Designing a minibinder for a Ditylenchus NTF2-related export protein

The target is an NTF2-related export protein from the nematode Ditylenchus, and the sequence used here may be a single domain of it. The binding site spans one helix, parts of several strands and the neighbouring loops.

Target sequence: MSSLAAKRSEDEEICQDASKFMALYNDLADIRRSRIGLIYDADDATLLWNGNVIRGTQEITGFWNALPTTQHELSYMDAHLMDPSSASKNLVVQVMGTVSLGGISRAYNQVLILVSLAGNYKIKSDCMRLLNKIVVL

The starting design, a minibinder of 67 residues: SKAQKEIDKLFEQAQKIHERYKKNKDEEKFAKDKEKLEKDLEKFKKKYKGKLKLYVGYIDVIKQFVS

This is the structural model for those sequences.
């Protein structure tokens, strides 16, 4: 009973952290894209975007800036500690949603590994996959 | 950049193909327009081979519009 209440409070805190991070991510990707490299781990970050592997923050920023304008809508998010026994508070974040490109929305899945560095979360691994084509009425 | 302007035009081409097919459902016209776009994409890939990693995501998006 008491361990259930403590576990729920920890899960809520993790989900709040992940929710704030994903709001920042989508704002950068959709509105302030030139700054998106700032949320990736400067030392070692990988983006796997719809089967395309891009390594390093400079290359990831260039990749994002070359894409047409996006608009992401978050539908589902789940988050948990990667290793609850570790002093590092690394997060696994799972996202489902839709992304609009040129007036067409596509369903997507996304999994991020976030590391905590100097009090801020940074992306170490970003895996995004566009799913089936969705026609917007 | 020159490459960016060219792939933006390819995206506009893909958008027009998509909208025309959505409107008229002309399968033969769509197939011909798609074939031309695919040839133009291959020319782009050859012309900008050294920068191709930058545009792989954009190319995927363009292809999705005519799939």
């Amino acid at each position: 009973m008491s361990s259930l209440a403590a576990k729920r409070s920890e899960d809520e805190e993790i989900c709040q952290d992940a929710s704030k991070f994903m709001a920042l991510y989508n704002d950068l990707a959709d509105i302030r894209r030139s700054r998106i490299g700032l949320i990736y781990d400067a030392d070692d970050a990988t983006l796997l975007w719809n089967g395309n592997v891009i390594r390093g923050t400079q290359e990831i920023t260039g990749f994002w800036n070359a894409l047409p304008t996006t608009q992401h809508e978050l539908s589902y998010m789940d988050a948990h500690l990667m290793d609850p026994s570790s002093a590092s508070k690394n997060l696994v974040v799972q996202v489902m949603g839709t992304v609009s490109l040129g007036g067409i929305s596509r369903a997507y899945n996304q999994v991020l590994i976030l590391v905590s560095l100097a009090g801020n979360y940074k992306i170490k691994s970003d895996c995004m996959r566009l799913l089936n084509k969705i026609v917007v009425l | 950049s020159k490459a960016q302007k060219e792939i933006d035009k390819l995206f506009e081409q893909a958008q027009k193909i998509h909208e025309r097919y959505k409107k008229n459902k002309d399968e033969e016209k769509f197939a011909k327009d798609k074939e031309k776009l695919e040839k133009d994409l291959e020319k782009f890939k050859k012309k900008y081979k050294g920068k191709l990693k930058l545009y792989v995501g954009y190319i995927d998006v363009i292809k999705q519009f005519v799939s």

All structures here are computed, and changes in binding are judged from those predictions rather than from experiments.

The binder meets the target with its first and third helices. From helix 1, Q4 hydrogen-bonds to the backbone of target A66, F11 rests on target P68 and G102, and H18 lies against target I104. From helix 3, L54, Y55 and Y58 cover the target's G62, A66, L67 and P68, while V56 and D60 meet target N52. Further along, V61, Q64 and F65 reach the target's W49, L101, G102, I104 and R106. This design is the first running best, and each mutant is made from the running best and compared with it.

1. What does H18R/K45Q do? Computed binding stays about level, and the running best is kept. In helix 1, H18 lies against target I104, whereas arginine finds no lasting partner. Position 45, in helix 2, has none before or after. The histidine's contact therefore seems to contribute little.

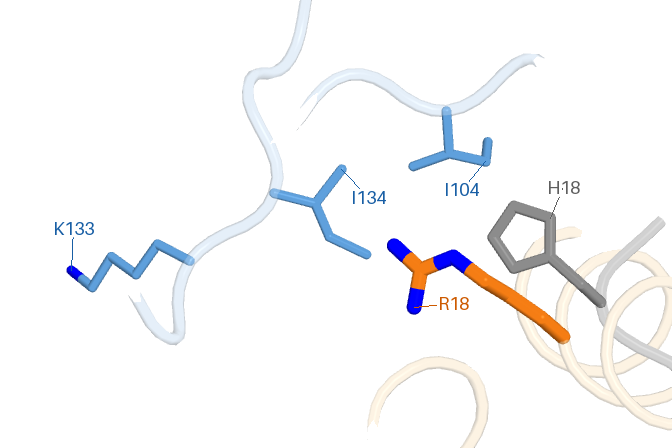
H18R near target I104, K133 and I134, with the old side chain in gray, the new one in orange and target residues in blue. Throughout, dashed lines are the polar contacts of just the one model drawn; the description keeps to bonds found in a majority of the models.

2. How does Q4E/Y55F/Y58A/Q64A fare? It is predicted to bind far worse and is dropped. In helix 1, E4 loses the hydrogen bond to the backbone of target A66. In helix 3, F55 still covers that alanine, but A58 only grazes target L67 and P68, and A64 gives up both hydrogen bonding and packing with target R106. Trimming large side chains probably leaves the site poorly covered, though no single edit can be blamed.

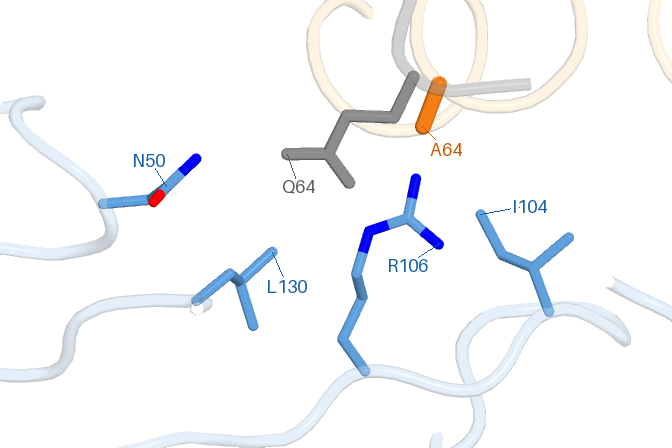
Q64A with target N50, I104, R106 and L130.

3. What follows from F11H/L54M/G57S/Q64A? The calculation strongly disfavors this mutant, so the starting design stays. The binder can no longer be placed reliably, leaving its new contacts unknown. Beforehand, F11 rests on target P68 and G102, L54 on target G62 and Q64 on target R106, while G57 in helix 3 sits close to target W49, N52, F63 and L67. A more polar ring at 11, crowding at 57 or the shortened side chain at 64 could each contribute.

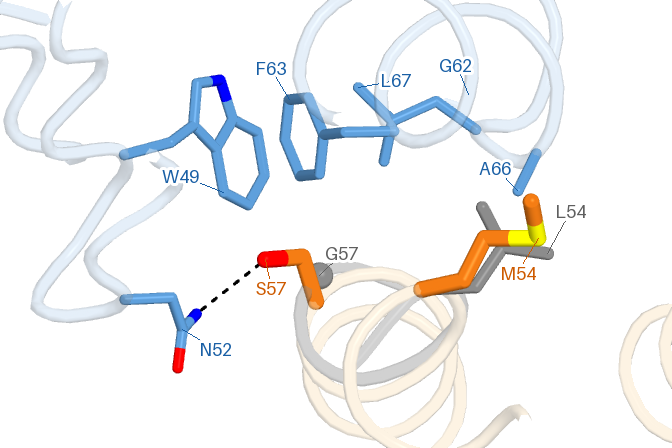
G57S and L54M with target W49, N52, G62, F63, A66 and L67.

4. What is the effect of F11I/V56T/Y58D/S67L? Computed binding goes down sharply, and the edits are discarded. No dependable pose emerges. The mutant removes the rings of F11 and Y58, which both lie against target P68, and makes position 56 more polar beside target N52. The terminal S67 has no stable contact to lose. Aspartate at 58 is plausibly a poor match for target L67 and P68, since burying a charge on a nonpolar surface is costly.

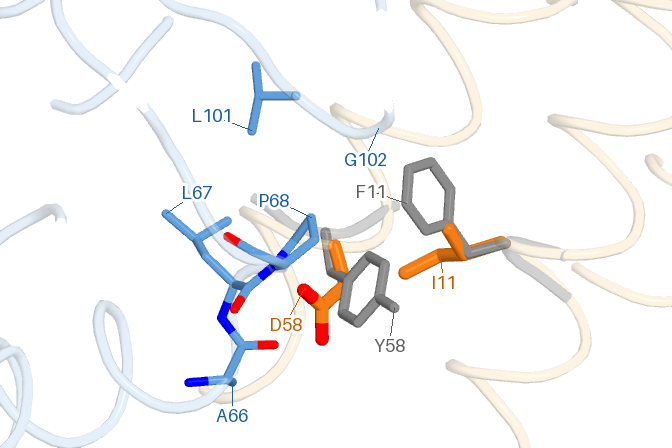
Y58D and F11I laid onto the earlier design's pose, with target A66, L67, P68, L101 and G102.

5. How does the design respond to Q4W/F11T/V61W/Q64Y? The predicted effect is strongly negative, and nothing is carried forward. In the running best, V61 fits against target W49 and L101, and Q4 and Q64 hydrogen-bond to target A66 and R106 respectively. Bulky aromatics may not fit these places, and threonine offers target P68 much less surface than F11 does. The mutant's placement is too uncertain to check either idea.

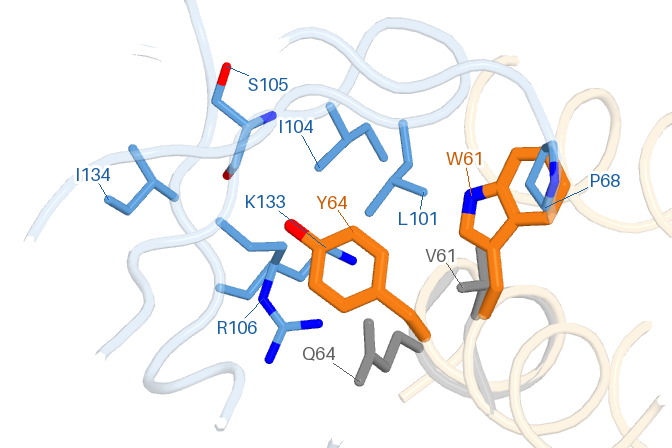
Q64Y and V61W laid onto the earlier design's pose, with target residues including P68, L101, I104 and R106.

6. Where does Q15R/E19N/V56F/D60A lead? It is predicted to bind much more weakly and is set aside. The helix 1 edits change little: position 15 still skims target G102, and position 19 has no regular partner. In helix 3, F56 lies against target N52 as valine does, but A60 cannot make the aspartate's hydrogen bond to that residue. This lost bond is the most visible explanation, although D60A is not tested alone.

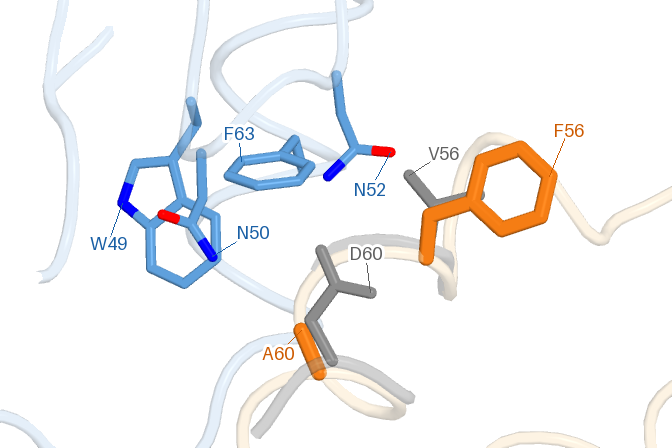
D60A and V56F with target W49, N50, N52 and F63.

7. What happens with F11Y/K22L? Computed binding falls steeply, leaving the running best unchanged. Y11 keeps the contact with target P68 and trades packing on target G102 for a hydrogen bond to its backbone. Position 22, also in helix 1, only brushes target V136 either way. The added hydroxyl may cost more to bury than its bond repays, but the contacts do not clearly explain so large a drop, and K22L may share in it.

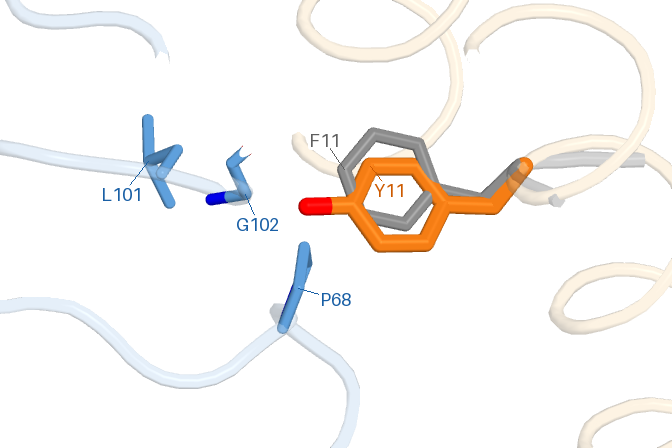
F11Y with target P68, L101 and G102.

8. How does Q4R/Q13R/V56R/F65H compare? It is predicted to bind better and becomes the running best, with all four edits carried forward. R4 hydrogen-bonds to the backbone of target N65 in place of A66. H65, late in helix 3, stays against target I104 and exchanges its other packing for a hydrogen bond to the backbone of target L101. R56 only grazes target N52, and R13 has no lasting contact. Elsewhere, V61 gains packing on target P68, and Q64 gains a backbone hydrogen bond with target R106. Arginine may suit position 4 because it can reach exposed carbonyls at the end of the target helix, but the credit belongs to the set.

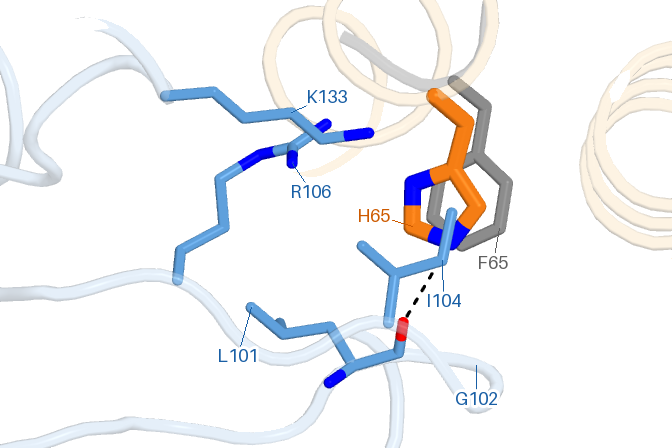
F65H with target L101, G102, I104, R106 and K133.

9. What comes of K53F/L54N/R56E/Y58L? This mutant is heavily disfavored by the calculation and is not kept. All four edits lie in helix 3, and the resulting pose is unreliable. In the running best, L54 covers target G62 and A66, Y58 covers target L67 and P68, and K53 and R56 lightly touch target F63 and N52 respectively. A polar residue at 54 and a smaller one at 58 may weaken this nonpolar patch, while the charge reversal at 56 is another possible cause.

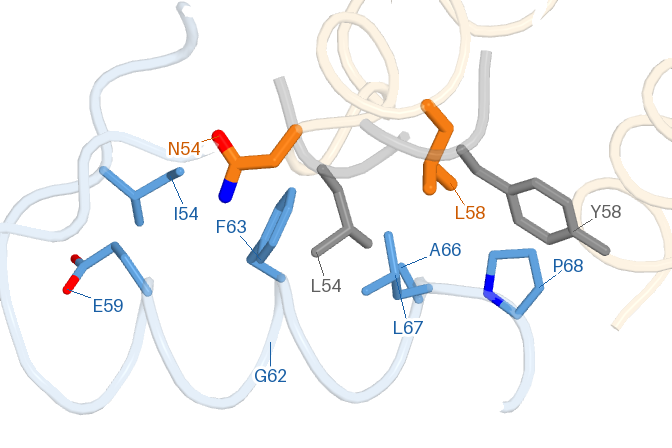
Y58L and L54N with target I54, E59, G62, F63, A66, L67 and P68.

10. What does F11S/H18I/L54Y/Q64N bring? Computed binding goes down, so the running best stands. Y54 hydrogen-bonds to target E59 and lies against target E59, G62 and F63, and K53 gains a salt bridge to the same glutamate. However, S11 loses the packing on target P68 and G102, I18 loses target I104, and N64 scarcely reaches target R106. V61 exchanges target P68 for W49 and I104. The gains along the target helix apparently fail to offset the losses.

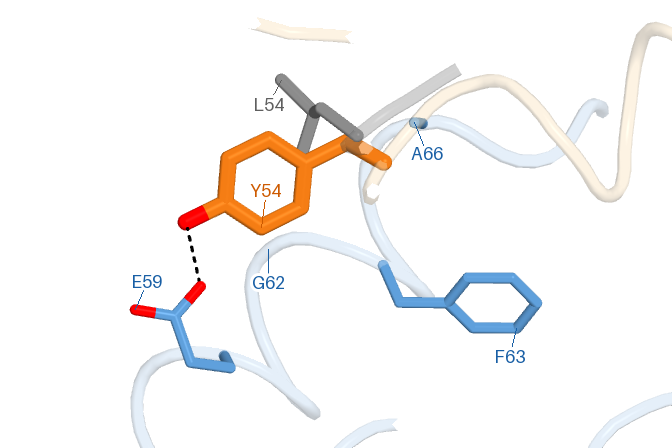
L54Y with target E59, G62, F63 and A66.

11. What does G57Y do on its own? The mutant is predicted to bind far more weakly, and glycine is retained. Tyrosine presses against target W49 and L67, which glycine only approaches, but the binder shifts. Although Q64 gains target I104, helix 1 loses the contacts of F11 with target P68, Q15 with the backbone of target G102, and H18 with target I104. Having no side chain at 57 probably lets helix 3 sit close to the target, which also fits the result of the mutant containing G57S.

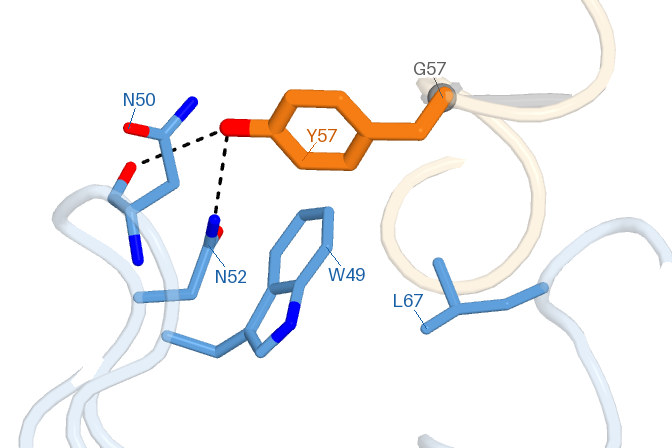
G57Y with the old binder laid onto the new pose, beside target W49, N50, N52 and L67.

12. How does K49P/H65I fare? The calculation favors it, and it becomes the running best. I65 gives up the hydrogen bond to the backbone of target L101 but stays against target I104, a natural partner for a branched nonpolar side chain. Position 49, in helix 3, has no stable target contact as lysine or proline. Meanwhile, R56 gains a hydrogen bond to the backbone of target V53 and packing on target I54, and Q64 reaches target L130. Helix 3 may be seated better, through either edit or both.

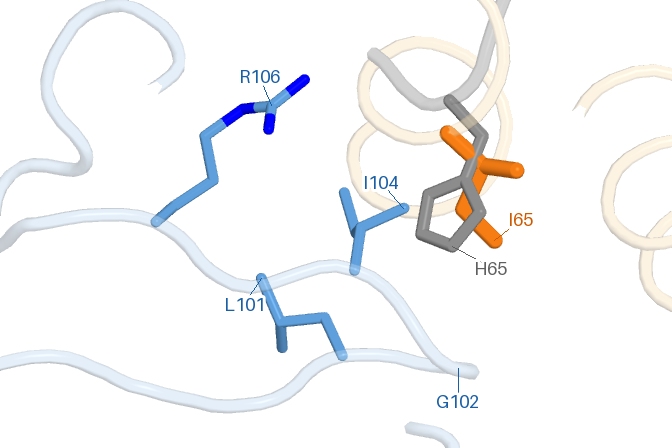
H65I with target L101, G102, I104 and R106.

13. What is the effect of R13Q? Computed binding goes up, and this return to the starting glutamine is carried into the running best. Neither residue at this helix 1 position makes lasting contact with the target. Elsewhere, R4 adds a hydrogen bond to the backbone of target L67, Q15 meets target I104 and V61 meets target W49, while Q64 and S67 each lose a hydrogen bond to target R106. The effect appears indirect, and the contacts do not reveal its cause.

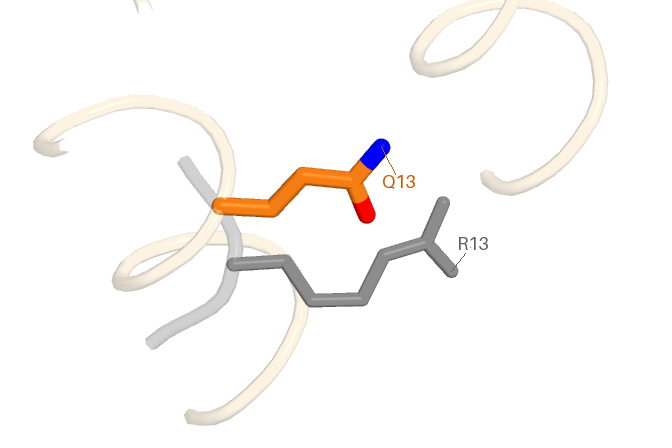
R13Q, with no target residue close enough to be drawn.

14. What happens with Y55F/R56Q/Y58I/S67D? The predicted effect is large and negative, so the edits are dropped. F55 and I58 keep their respective contacts with target A66 and P68. Q56 still meets target N52 but loses the arginine's hold on target F63 and the V53 backbone, and D67 loses a faint contact with target N132 and K133. L54 gains target G62, but the contacts just acquired by R4, Q15 and V61 disappear. The shorter reach at 56 is a plausible contributor, though it is not isolated.

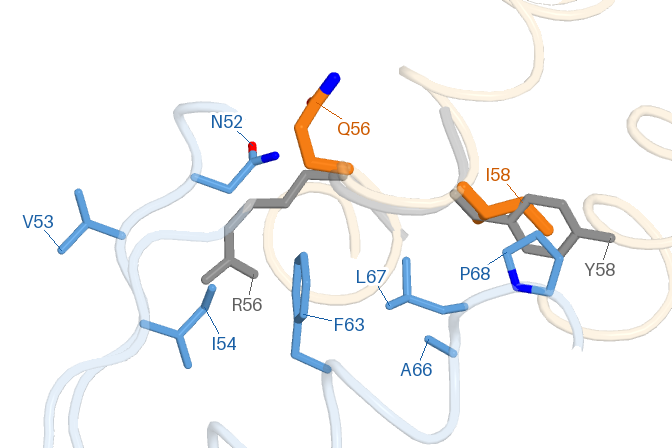
R56Q and Y58I with target N52, V53, I54, F63, A66, L67 and P68.

15. Where does F11Q/Y55V/G57W/Y58T lead? It is predicted to bind much worse and is discarded. The calculation finds no trustworthy placement. The edits remove the rings of F11, Y55 and Y58, which together cover target A66, P68, L101 and G102, and put the largest side chain at position 57. Crowding there would agree with G57Y, although the lost packing could matter as much.

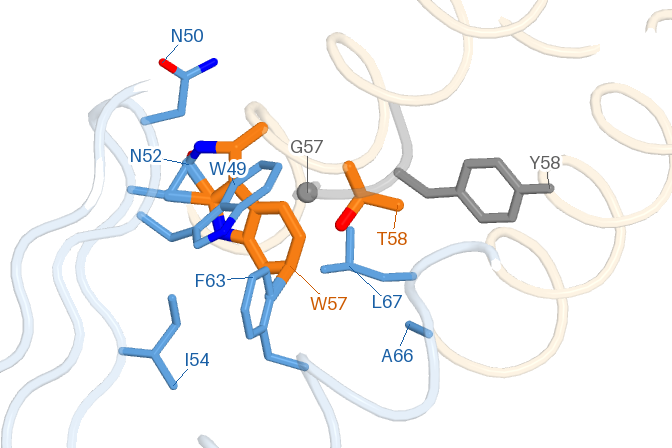
G57W and Y58T with target W49, N50, N52, I54, F63, A66 and L67.

16. What does K29Q do? Computed binding is essentially unchanged, and the running best keeps its lysine. This helix 2 position has no persistent target contact with either side chain, so its charge seems to matter little to the interface.

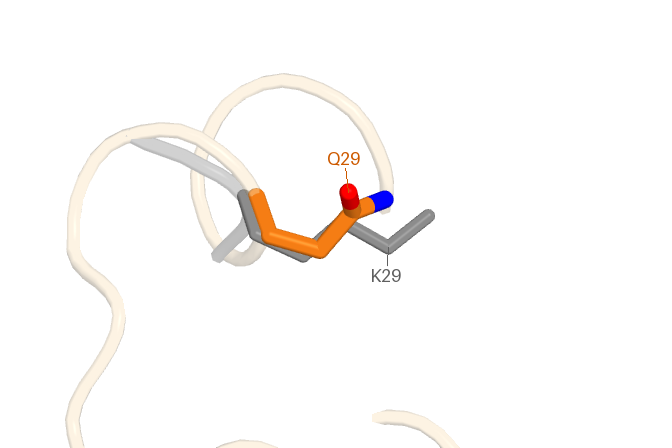
K29Q, with no target residue near enough to be shown.

The overall best is mutant 13, which differs from the start by Q4R/K49P/V56R/F65I. It is predicted to bind far more tightly than the starting design, and its interface is modelled with confidence.

Final sequence: SKARKEIDKLFEQAQKIHERYKKNKDEEKFAKDKEKLEKDLEKFKKKYPGKLKLYRGYIDVIKQIVS

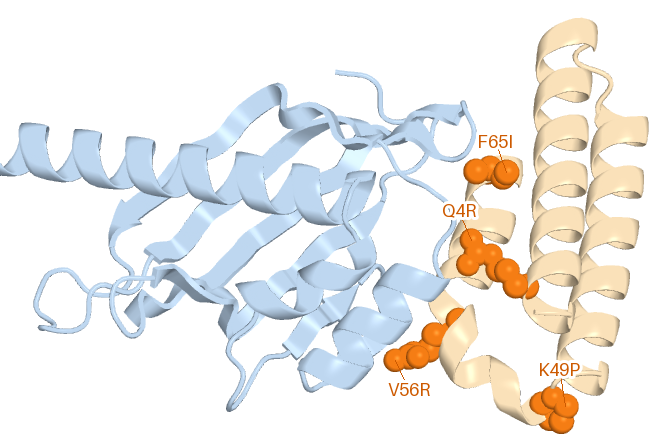
The whole final complex, with the target in pale blue, the binder in pale orange and the side chains that differ from the start as orange spheres.

The predictions favor a nonpolar centre on binder helices 1 and 3. Phenylalanine at 11 covers target P68, L101 and G102, tyrosine at 58 also rests on target P68, and a compact valine at 61 fits against target W49, P68 and L101. Binder L54 and Y55 cover target A66, isoleucine at 65 meets target I104, and glycine at 57 appears to allow a close approach.

Around this centre, they favor polar side chains that hydrogen-bond, often to the target's backbone: R4 to target N65 and L67, Q15 to target G102, and R56 to target V53. Binder D60 pairs with target N52, and Q64 lies by target R106 and L130. Most of these preferences come from combined edits or the modelled contacts, so they are best read as a pattern.

The clearest thing to avoid, by these predictions, is bulk at binder position 57. Every mutant that replaces F11, Y58, D60 or Q64 is also disfavored, always alongside other edits, and so are those that gain a local contact while helix 1 loses its hold on target P68 and G102.